# An antibody Fv against a SnoaL-like domain-containing protein

The target is a SnoaL-like domain-containing protein from Rhodobacter.

Target sequence: MGKLDILRDWYDRVWIAGDLDAINDFFPQGTEATGIMPGLSLAPRDFAEFIPLMRSLVTDLRYEVLRHAEGDDWLWALLRFQGKTRRDHRPIDVSSQVAVRFTGDRFAEAYNMTDMITFFEQIGALPEQAMALCLMGEQLR

Starting antibody Fv, numbered sequentially along each chain: VH: QVQLVESGGGLVKPGGSLRLSCVSSGFDLEYFQISWVRQAPGGGLEWVANIRLQDGKKYYVDSVKGRFTSSRDNTKNSLFLQLNSLRAEDTGIYYCTRRFLFGDNWGQGTLVTVSS VL: DVVLTQSPLSLPVILGQPASISCRSSQSLLDDSGNNYLNWFQQRPGQSPRRLIYKASNRDSGVPERFSGSGSGTDFTLEISRVEAEDVGIYYCMQDLEHTYTFGQGTKVEIK

Predicted complex (target, then binder):
């Protein structure tokens, strides 16, 4: 199974289907992902808390791999995540990037960059155009 | 606003039963783990149960296994804890709580008194 | 079972001075990822508990900087760098390494 196939299987089983028991099929104990929460590395156990929290905000979650590249033990992917807000069924459409180093068929380390500002705008937690407001000098308190 | 509210406490004789409820607002219970924690007179905290609502797994402290059982109302944001064969040492304030990576939510607690 | 032993159990403090509470675990709370599953909770008089620190040293959102946690394995410390009047209450350590949790006995902090 190629690296991209493993990454797709991770999203399909864990994020789309919500199968928390599958997390350890991808992240052995002693491995962590970064870039999801500021200042935190997420071990497999942390994903079991984080994923339900994110899934509680979204319905009809789906993804598309827009681009990918492999080199040595690494895979980089550019993704588009889409869905609806759970509260009022408004569209969610955000981009994400992930870089994963593999050991065999398992993740050895992972780095994520997801457009969370857009996500929080779309679920109504931030005002529309939050990034533009901040760049113009507004403080969003 | 996120809230957890417990109810169902009361005075009961040893060997009796009570059913506690934990009602959430501002989030759906089905995505989370809920813990029950009790506080004895004089202040000690004791973890009682973890209920993983995503997959239905339940964990209990040894002293309550076989006596306490959890259930939920499928049509409401309510979790129940059935307390059977109550003993004097079960007396205390019972909290339901939700934790996440960067914070927690606690209810106000409900008082259970087991006395002859 | 994992047993947590706090010291001291009663801690009279002076406003503006530092304070420190120890928690010793009967088993290591360190996992394979290098995380220590030791938490600190505060309970002010008449209120529900509130978590202050998770994974030994990480402050929860909204917890003042004067609170810090340290330690690894079996020995952990909560420090208050400069005690304020609102810090009165009972402090508990708690381990969540496995699916079953345990609390320390509590440390009552009160103003001298």
């Amino acid at each position: 199974m190629g690296k991209l196939d493993i990454l797709r299987d991770w999203y399909d089983r864990v994020w789309i289907a919500g199968d928390l028991d599958a997390i350890n099929d991808f992240f052995p104990q002693g491995t962590e992902a970064t870039g999801i929460m500021p200042g935190l590395s997420l071990a497999p156990r942390d994903f079991a808390e984080f994923i339900p929290l994110m899934r509680s905000l979204v319905t009809d979650l789906r993804y598309e791999v827009l681009r990918h590249a492999e080199g040595d033990d690494w895979l980089w992917a550019l993704l588009r995540f889409q869905g609806k807000t759970r509260r009022d069924h408004r569209p969610i459409d955000v981009s994400s990037q992930v870089a994963v180093r593999f050991t065999g068929d398992r993740f050895a380390e992972a780095y994520n960059m997801t457009d969370m500002i857009t996500f929080f705008e779309q679920i109504g937690a931030l005002p529309e155009q939050a990034m533009a407001l901040c760049l113009m000098g507004e403080q969003l308190r | 606003q996120v809230q957890l509210v417990e109810s169902g406490g009361g005075l009961v004789k040893p060997g009796g039963s009570l059913r506690l409820s934990c009602v959430s607002s501002g989030f759906d219970l089905e995505y989370f783990q809920i813990s029950w924690v009790r506080q004895a007179p004089g202040g000690g905290l004791e973890w009682v149960a973890n209920i993983r609502l995503q997959d239905g797994k339940k964990y209990y402290v040894d002293s309550v296994k076989g006596r306490f059982t959890s259930s939920r109302d499928n049509t409401k944001n309510s979790l129940f804890l059935q307390l059977n064969s109550l003993r004097a040492e079960d007396t205390g304030i019972y909290y339901c709580t939700r934790r996440f990576l960067f914070g927690d939510n606690w209810g106000q607690g409900t008082l259970v008194t087991v006395s002859s | 079972d994992v047993v947590l032993t706090q010291s001291p159990l009663s801690l009279p403090v002076i406003l503006g001075q530092p304070a420190s509470i120890s928690c010793r675990s009967s088993q290591s709370l360190l996992d394979d990822s290098g995380n220590n599953y030791l938490n600190w909770f505060q309970q002010r008089p008449g209120q529900s508990p509130r978590r202050l620190i998770y994974k030994a040293s990480n402050r929860d959102s909204g917890v003042p900087e004067r609170f810090s946690g340290s330690g690894s394995g079996t020995d952990f410390t909560l420090e208050i760098s400069r005690v304020e009047a609102e810090d009165v209450g009972i402090y508990y350590c708690m381990q969540d390494l496995e699916h079953t949790y345990t609390f320390g006995q509590g440390t009552k902090v009160e103003i001298k």

Every structure and every outcome described here is computed, not measured, so whether any of these designs truly binds remains unknown.

## VH L101→I

L101 lies in CDR-H3 of the heavy chain, where its side chain rests against D46 and F50, two residues on a helical part of the target. The first variant replaces it with isoleucine, an aliphatic residue of the same size but with its branch closer to the backbone.

The variant comes out level with the parent sequence in the prediction, and the parent sequence is kept. I101 no longer shows the contacts with D46 and F50, but its backbone now hydrogen-bonds to the target's E49. Leucine and isoleucine are alike in size and greasiness, which probably explains why so little changes.

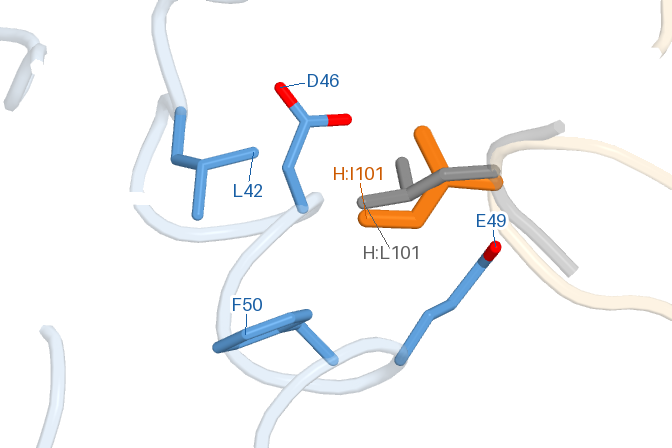
VH L101→I near L42, D46, E49 and F50 of the target, with the old side chain in gray, the new one in orange and the target's residues in blue. Only one of the repeated predictions is pictured each time, with dashes for its possible hydrogen bonds; only those that persist from model to model count as bonds in the text.

## VL K55→Y

K55, in CDR-L2 of the light chain, forms a salt bridge with the target's D46. The replacement is tyrosine, which is large and aromatic and carries no positive charge.

This variant comes out far behind in the prediction, so K55 stays. The model does not settle on a trustworthy placement for the variant, and no new contacts can be read from it. A likely reason for the drop is the lost charge: tyrosine cannot form a salt bridge with D46.

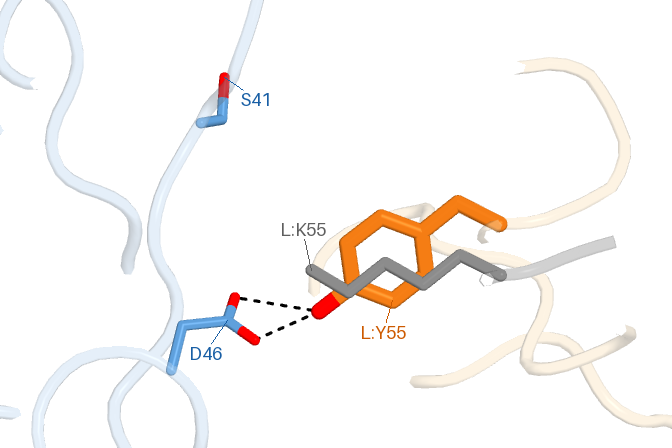
VL K55→Y, shown with S41 and D46 of the target.

## VH F100→H

F100 sits in CDR-H3 next to L101. In the parent sequence it only grazes the target's E49. Histidine takes its place, exchanging a purely hydrophobic ring for a smaller, polar one.

The variant comes out ahead in the prediction and becomes the new parent sequence. The side chain of H100 hydrogen-bonds to the backbone of E49 and also lies against E49 and L53. Its neighbors shift too: the backbone of L101 gains a hydrogen bond to E49, and F102 gains contacts with L40 and F50. The likely advantage of histidine here is that its ring can make hydrogen bonds as well as pack.

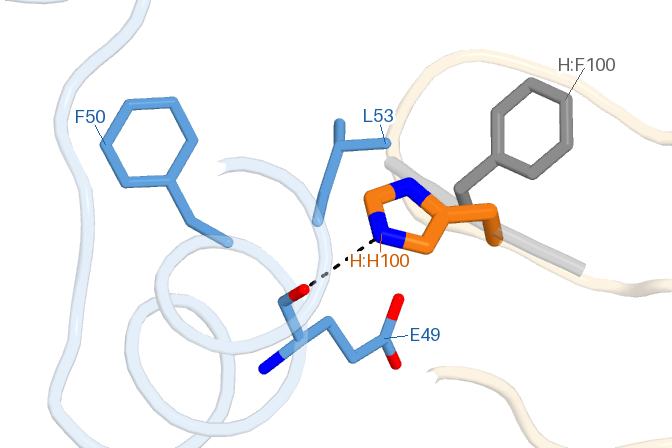
VH F100→H, shown with E49, F50 and L53 of the target.

## VL D32→N

D32, in CDR-L1, comes near Q29 and G30 in a loop of the target but makes little of either. Asparagine has nearly the same shape without the negative charge.

In the prediction the two sequences are about equal, and D32 is retained. N32 does settle against Q29, yet this brings no visible benefit. The charge of D32 probably matters little, since it has no charged partner on the target in this model.

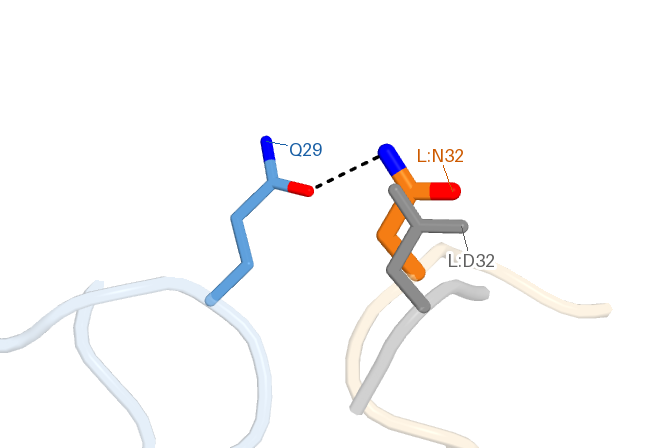
VL D32→N, shown with Q29 of the target.

## VH F32→S

F32, in CDR-H1, presses its aromatic ring against the target's L53. The replacement is serine, which is small and polar.

The result is far behind the parent sequence in the prediction, and F32 is kept. S32 makes no lasting contact with the target. The damage also reaches CDR-H3, where H100 loses its hydrogen bond to the backbone of E49 and its packing against E49 and L53. Serine is probably too small and too polar to replace a large hydrophobic ring beside a leucine.

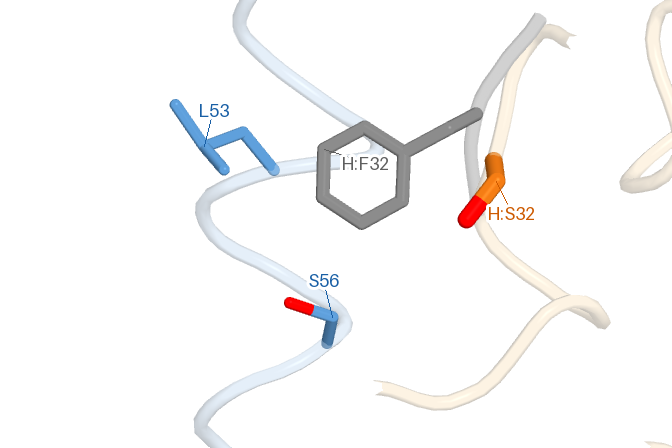
VH F32→S, shown with L53 and S56 of the target.

## VH Y31→F

Y31 is the neighbor of F32 in CDR-H1. Its ring lies against P52, R55 and S56, and it also hydrogen-bonds to R86 in a loop of the target. Replacing it with phenylalanine keeps the ring and removes only the hydroxyl group.

The phenylalanine variant comes out ahead in the prediction and is carried forward as the parent sequence. F31 still covers P52, R55 and S56, and it now packs against R86 where the hydrogen bond used to be. This suggests that the aromatic surface contributes more here than the hydroxyl does.

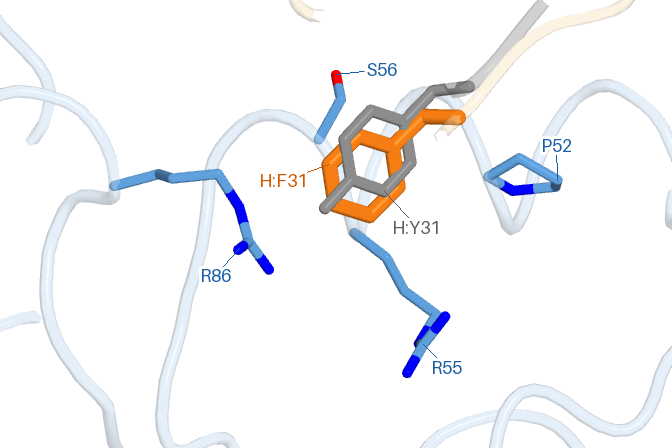
VH Y31→F, shown with P52, R55, S56 and R86 of the target.

## VL S33→V

S33, in CDR-L1, passes close to G30, E32, A43 and P44 of the target with only light contact. Valine is somewhat larger and hydrophobic.

The variant comes out level in the prediction, so S33 stays in place. V33 does pack against G30 and E32, but the added contact earns nothing noticeable. One plausible reason is that a hydrophobic side chain gains little beside a charged residue such as E32.

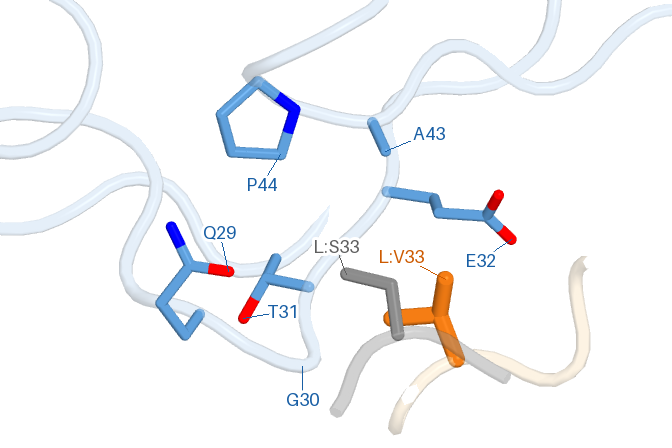
VL S33→V, shown with Q29, G30, T31, E32, A43 and P44 of the target.

## VH R99→I

R99 opens the stretch of CDR-H3 that continues through H100, L101 and F102. In the current parent sequence it has no lasting contact with the target. The replacement, isoleucine, removes a long, positively charged side chain and puts a compact hydrophobic one in its place.

This variant comes out ahead in the prediction and becomes the parent sequence. The contacts do not explain why. I99 touches the target no more than R99 did, and elsewhere the salt bridge between K57 of the heavy chain and the target's D21 disappears. The improvement is best recorded as unexplained.

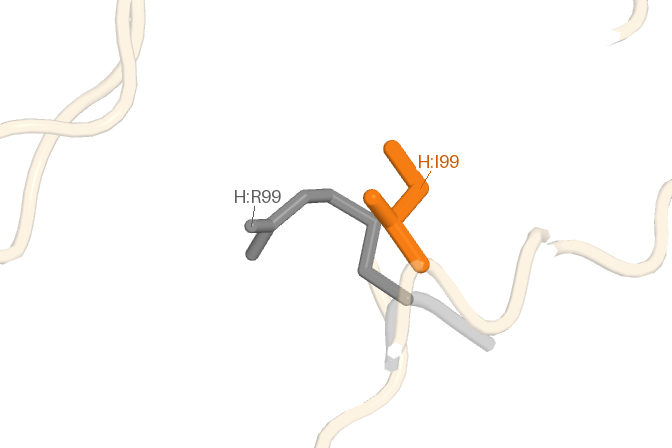
VH R99→I, with no target residue close enough to be drawn.

## VL L97→Y

L97, in CDR-L3, meets the target through its backbone, which hydrogen-bonds to R45. Tyrosine brings a much larger, aromatic side chain to the same position.

Neither sequence has a clear edge in the prediction, and L97 is kept. Y97 makes the same backbone hydrogen bond to R45. Because that bond does not involve the side chain, it is unsurprising that it survives the replacement.

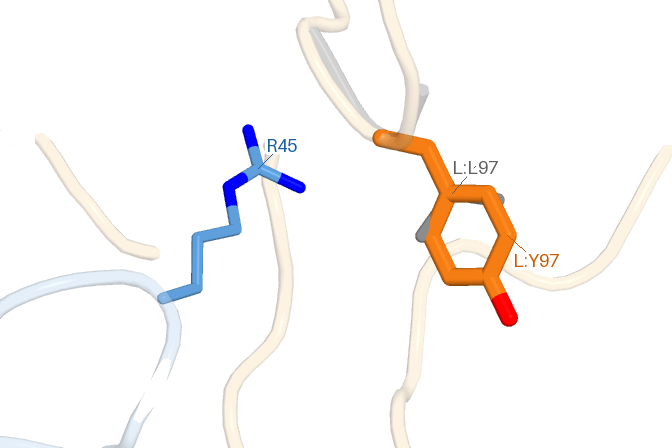
VL L97→Y, shown with R45 of the target.

## VL S33→D

Position 33 of the light chain is changed again, this time to aspartate. In the current parent sequence the side chain of S33 hydrogen-bonds to the backbone of the target's G30. Aspartate is also polar, but it is larger and negatively charged.

Once more the variant comes out about level in the prediction, and the parent sequence stands. D33 gives up the bond to G30 and rests against A43. Nearby, D32 gains contact with Q29, while D96 loses its salt bridge with R45. These gains and losses may roughly cancel.

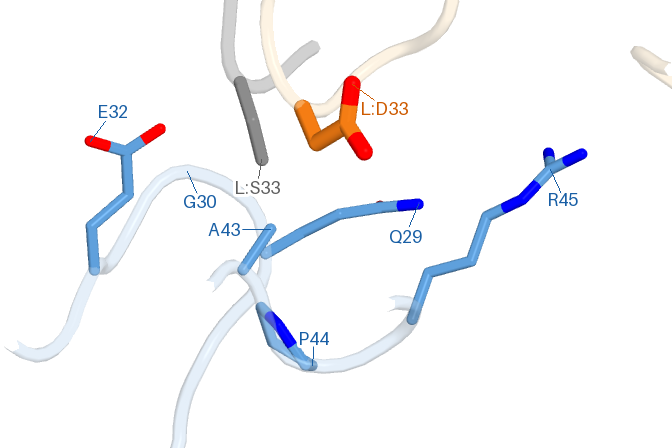
VL S33→D, shown with Q29, G30, E32, A43, P44 and R45 of the target.

## VH F31→N

F31 now packs against P52, R55, S56 and R86. Asparagine replaces it, with a smaller, polar side chain and no ring.

The asparagine variant falls far behind in the prediction, and F31 remains. N31 keeps contact with P52 and S56 but loses R55 and R86, and the neighboring F32 loses its contact with S56. Asparagine probably offers too little surface to cover what an aromatic ring covers.

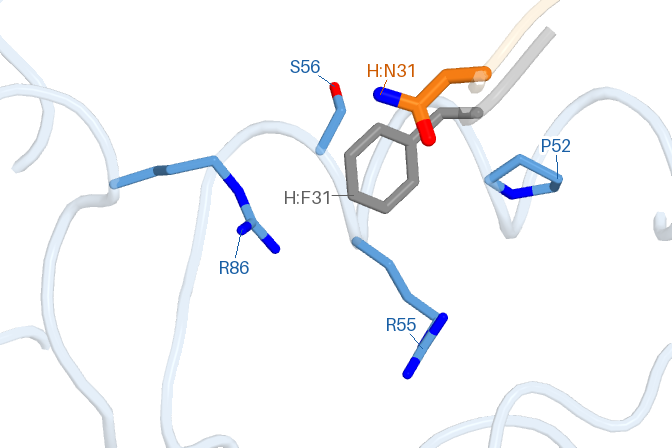
VH F31→N, shown with P52, R55, S56 and R86 of the target.

## VH F32→L

F32, which packs against L53 and S56, is changed to leucine. This replacement stays hydrophobic but gives up the aromatic ring.

It comes out far behind in the prediction, and the parent sequence is unchanged. L32 has no lasting contact with the target, and H100 again loses its bond to the backbone of E49 and its packing against E49 and L53. Two gains in CDR-H2 do not make up for this: Q54 hydrogen-bonds to the backbone of G18, and K57 forms a salt bridge with D21. Hydrophobic character alone seems not to be enough at this position; the larger aromatic ring appears to be needed.

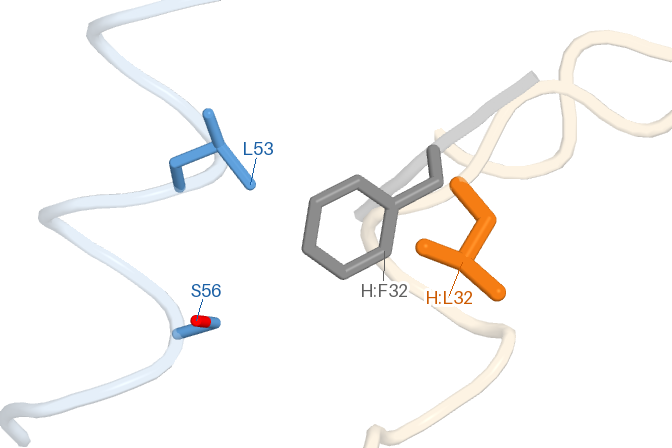
VH F32→L, shown with L53 and S56 of the target.

## VH H100→F

This replacement restores the original phenylalanine at position 100, now alongside F31 and I99. H100 hydrogen-bonds to the backbone of E49 and packs against E49 and L53.

The variant comes out behind in the prediction, and H100 is kept. F100 still packs against L53 but loses both contacts with E49. The phenylalanine side chain cannot form a conventional hydrogen bond, which likely accounts for at least part of the loss.

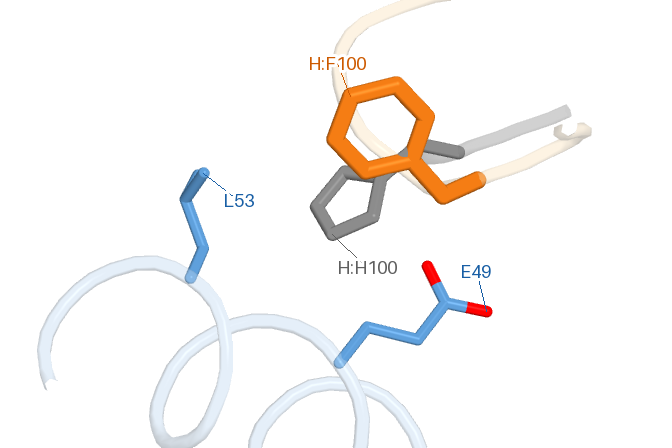
VH H100→F, shown with E49 and L53 of the target.

## VL E98→N

E98, in CDR-L3, comes only marginally near the target's R45. Asparagine is shorter and uncharged.

The prediction places the variant level with the parent sequence, which is retained. N98 has the same marginal contact with R45, so there was probably little interaction to lose.

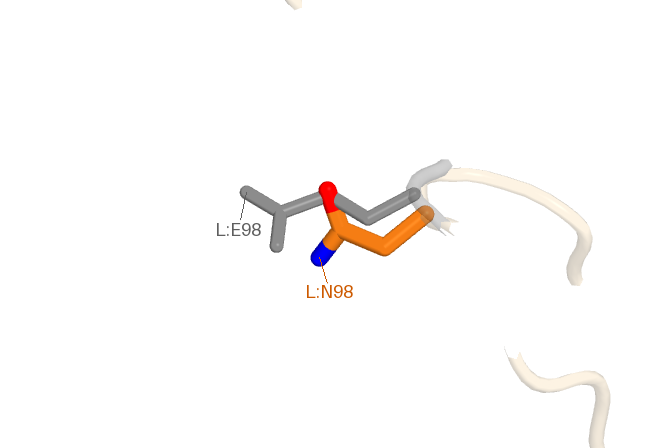
VL E98→N, with no target residue close enough to be drawn.

## The final design

The best design carries three replacements, all in the heavy chain: Y31→F, R99→I and F100→H. Together they come out far ahead of the starting sequence in the prediction, and the modelled interface is a confident one.

Final design: VH: QVQLVESGGGLVKPGGSLRLSCVSSGFDLEFFQISWVRQAPGGGLEWVANIRLQDGKKYYVDSVKGRFTSSRDNTKNSLFLQLNSLRAEDTGIYYCTRIHLFGDNWGQGTLVTVSS VL: DVVLTQSPLSLPVILGQPASISCRSSQSLLDDSGNNYLNWFQQRPGQSPRRLIYKASNRDSGVPERFSGSGSGTDFTLEISRVEAEDVGIYYCMQDLEHTYTFGQGTKVEIK

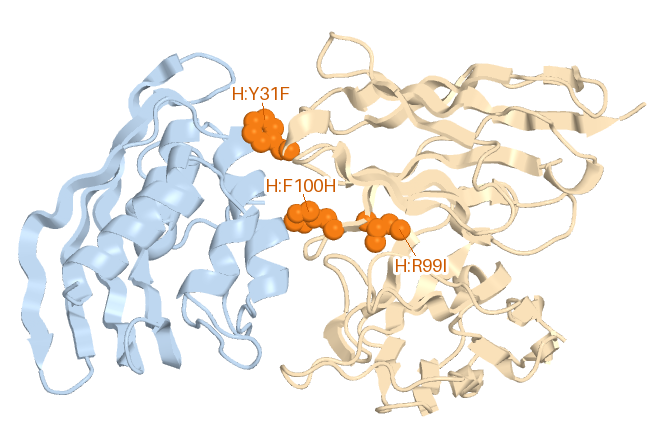
The whole final complex, with the target in pale blue, the binder in pale orange and the side chains that differ from the start as orange spheres.

## What this target wants from a binder

The predictions favor a heavy chain that lays aromatic rings along the target's helical surface. Position 31 calls for a ring over P52, R55, S56 and R86: phenylalanine does better than tyrosine, and asparagine does far worse. Position 32 calls for phenylalanine itself against L53 and S56, since both serine and leucine fail badly there and disturb H100 as well.

Position 100 favors a side chain that can pack against L53 and also hydrogen-bond to the backbone of E49. Histidine does both, and it beats phenylalanine in two different backgrounds. Position 101 accepts either leucine or isoleucine. At position 99 isoleucine is preferred to arginine, for reasons the contacts do not reveal.

On the light chain, K55 should keep its positive charge opposite D46. Only tyrosine was tried there, so whether arginine would serve is an open question. Positions 32, 33, 97 and 98 tolerate the changes tried, which makes them poor places to look for large gains but possible places to adjust other properties.

Some contacts were never tested by replacement. F102 of the heavy chain packs against M37, L40, F50 and L53, and D96 of the light chain pairs with R45; both are reasonable to preserve. D55 of the heavy chain sits near the target's D21, a pairing of like charges that a neutral residue might relieve.

The main things to avoid are small or polar residues at heavy-chain positions 31 and 32, and the loss of positive charge at light-chain position 55.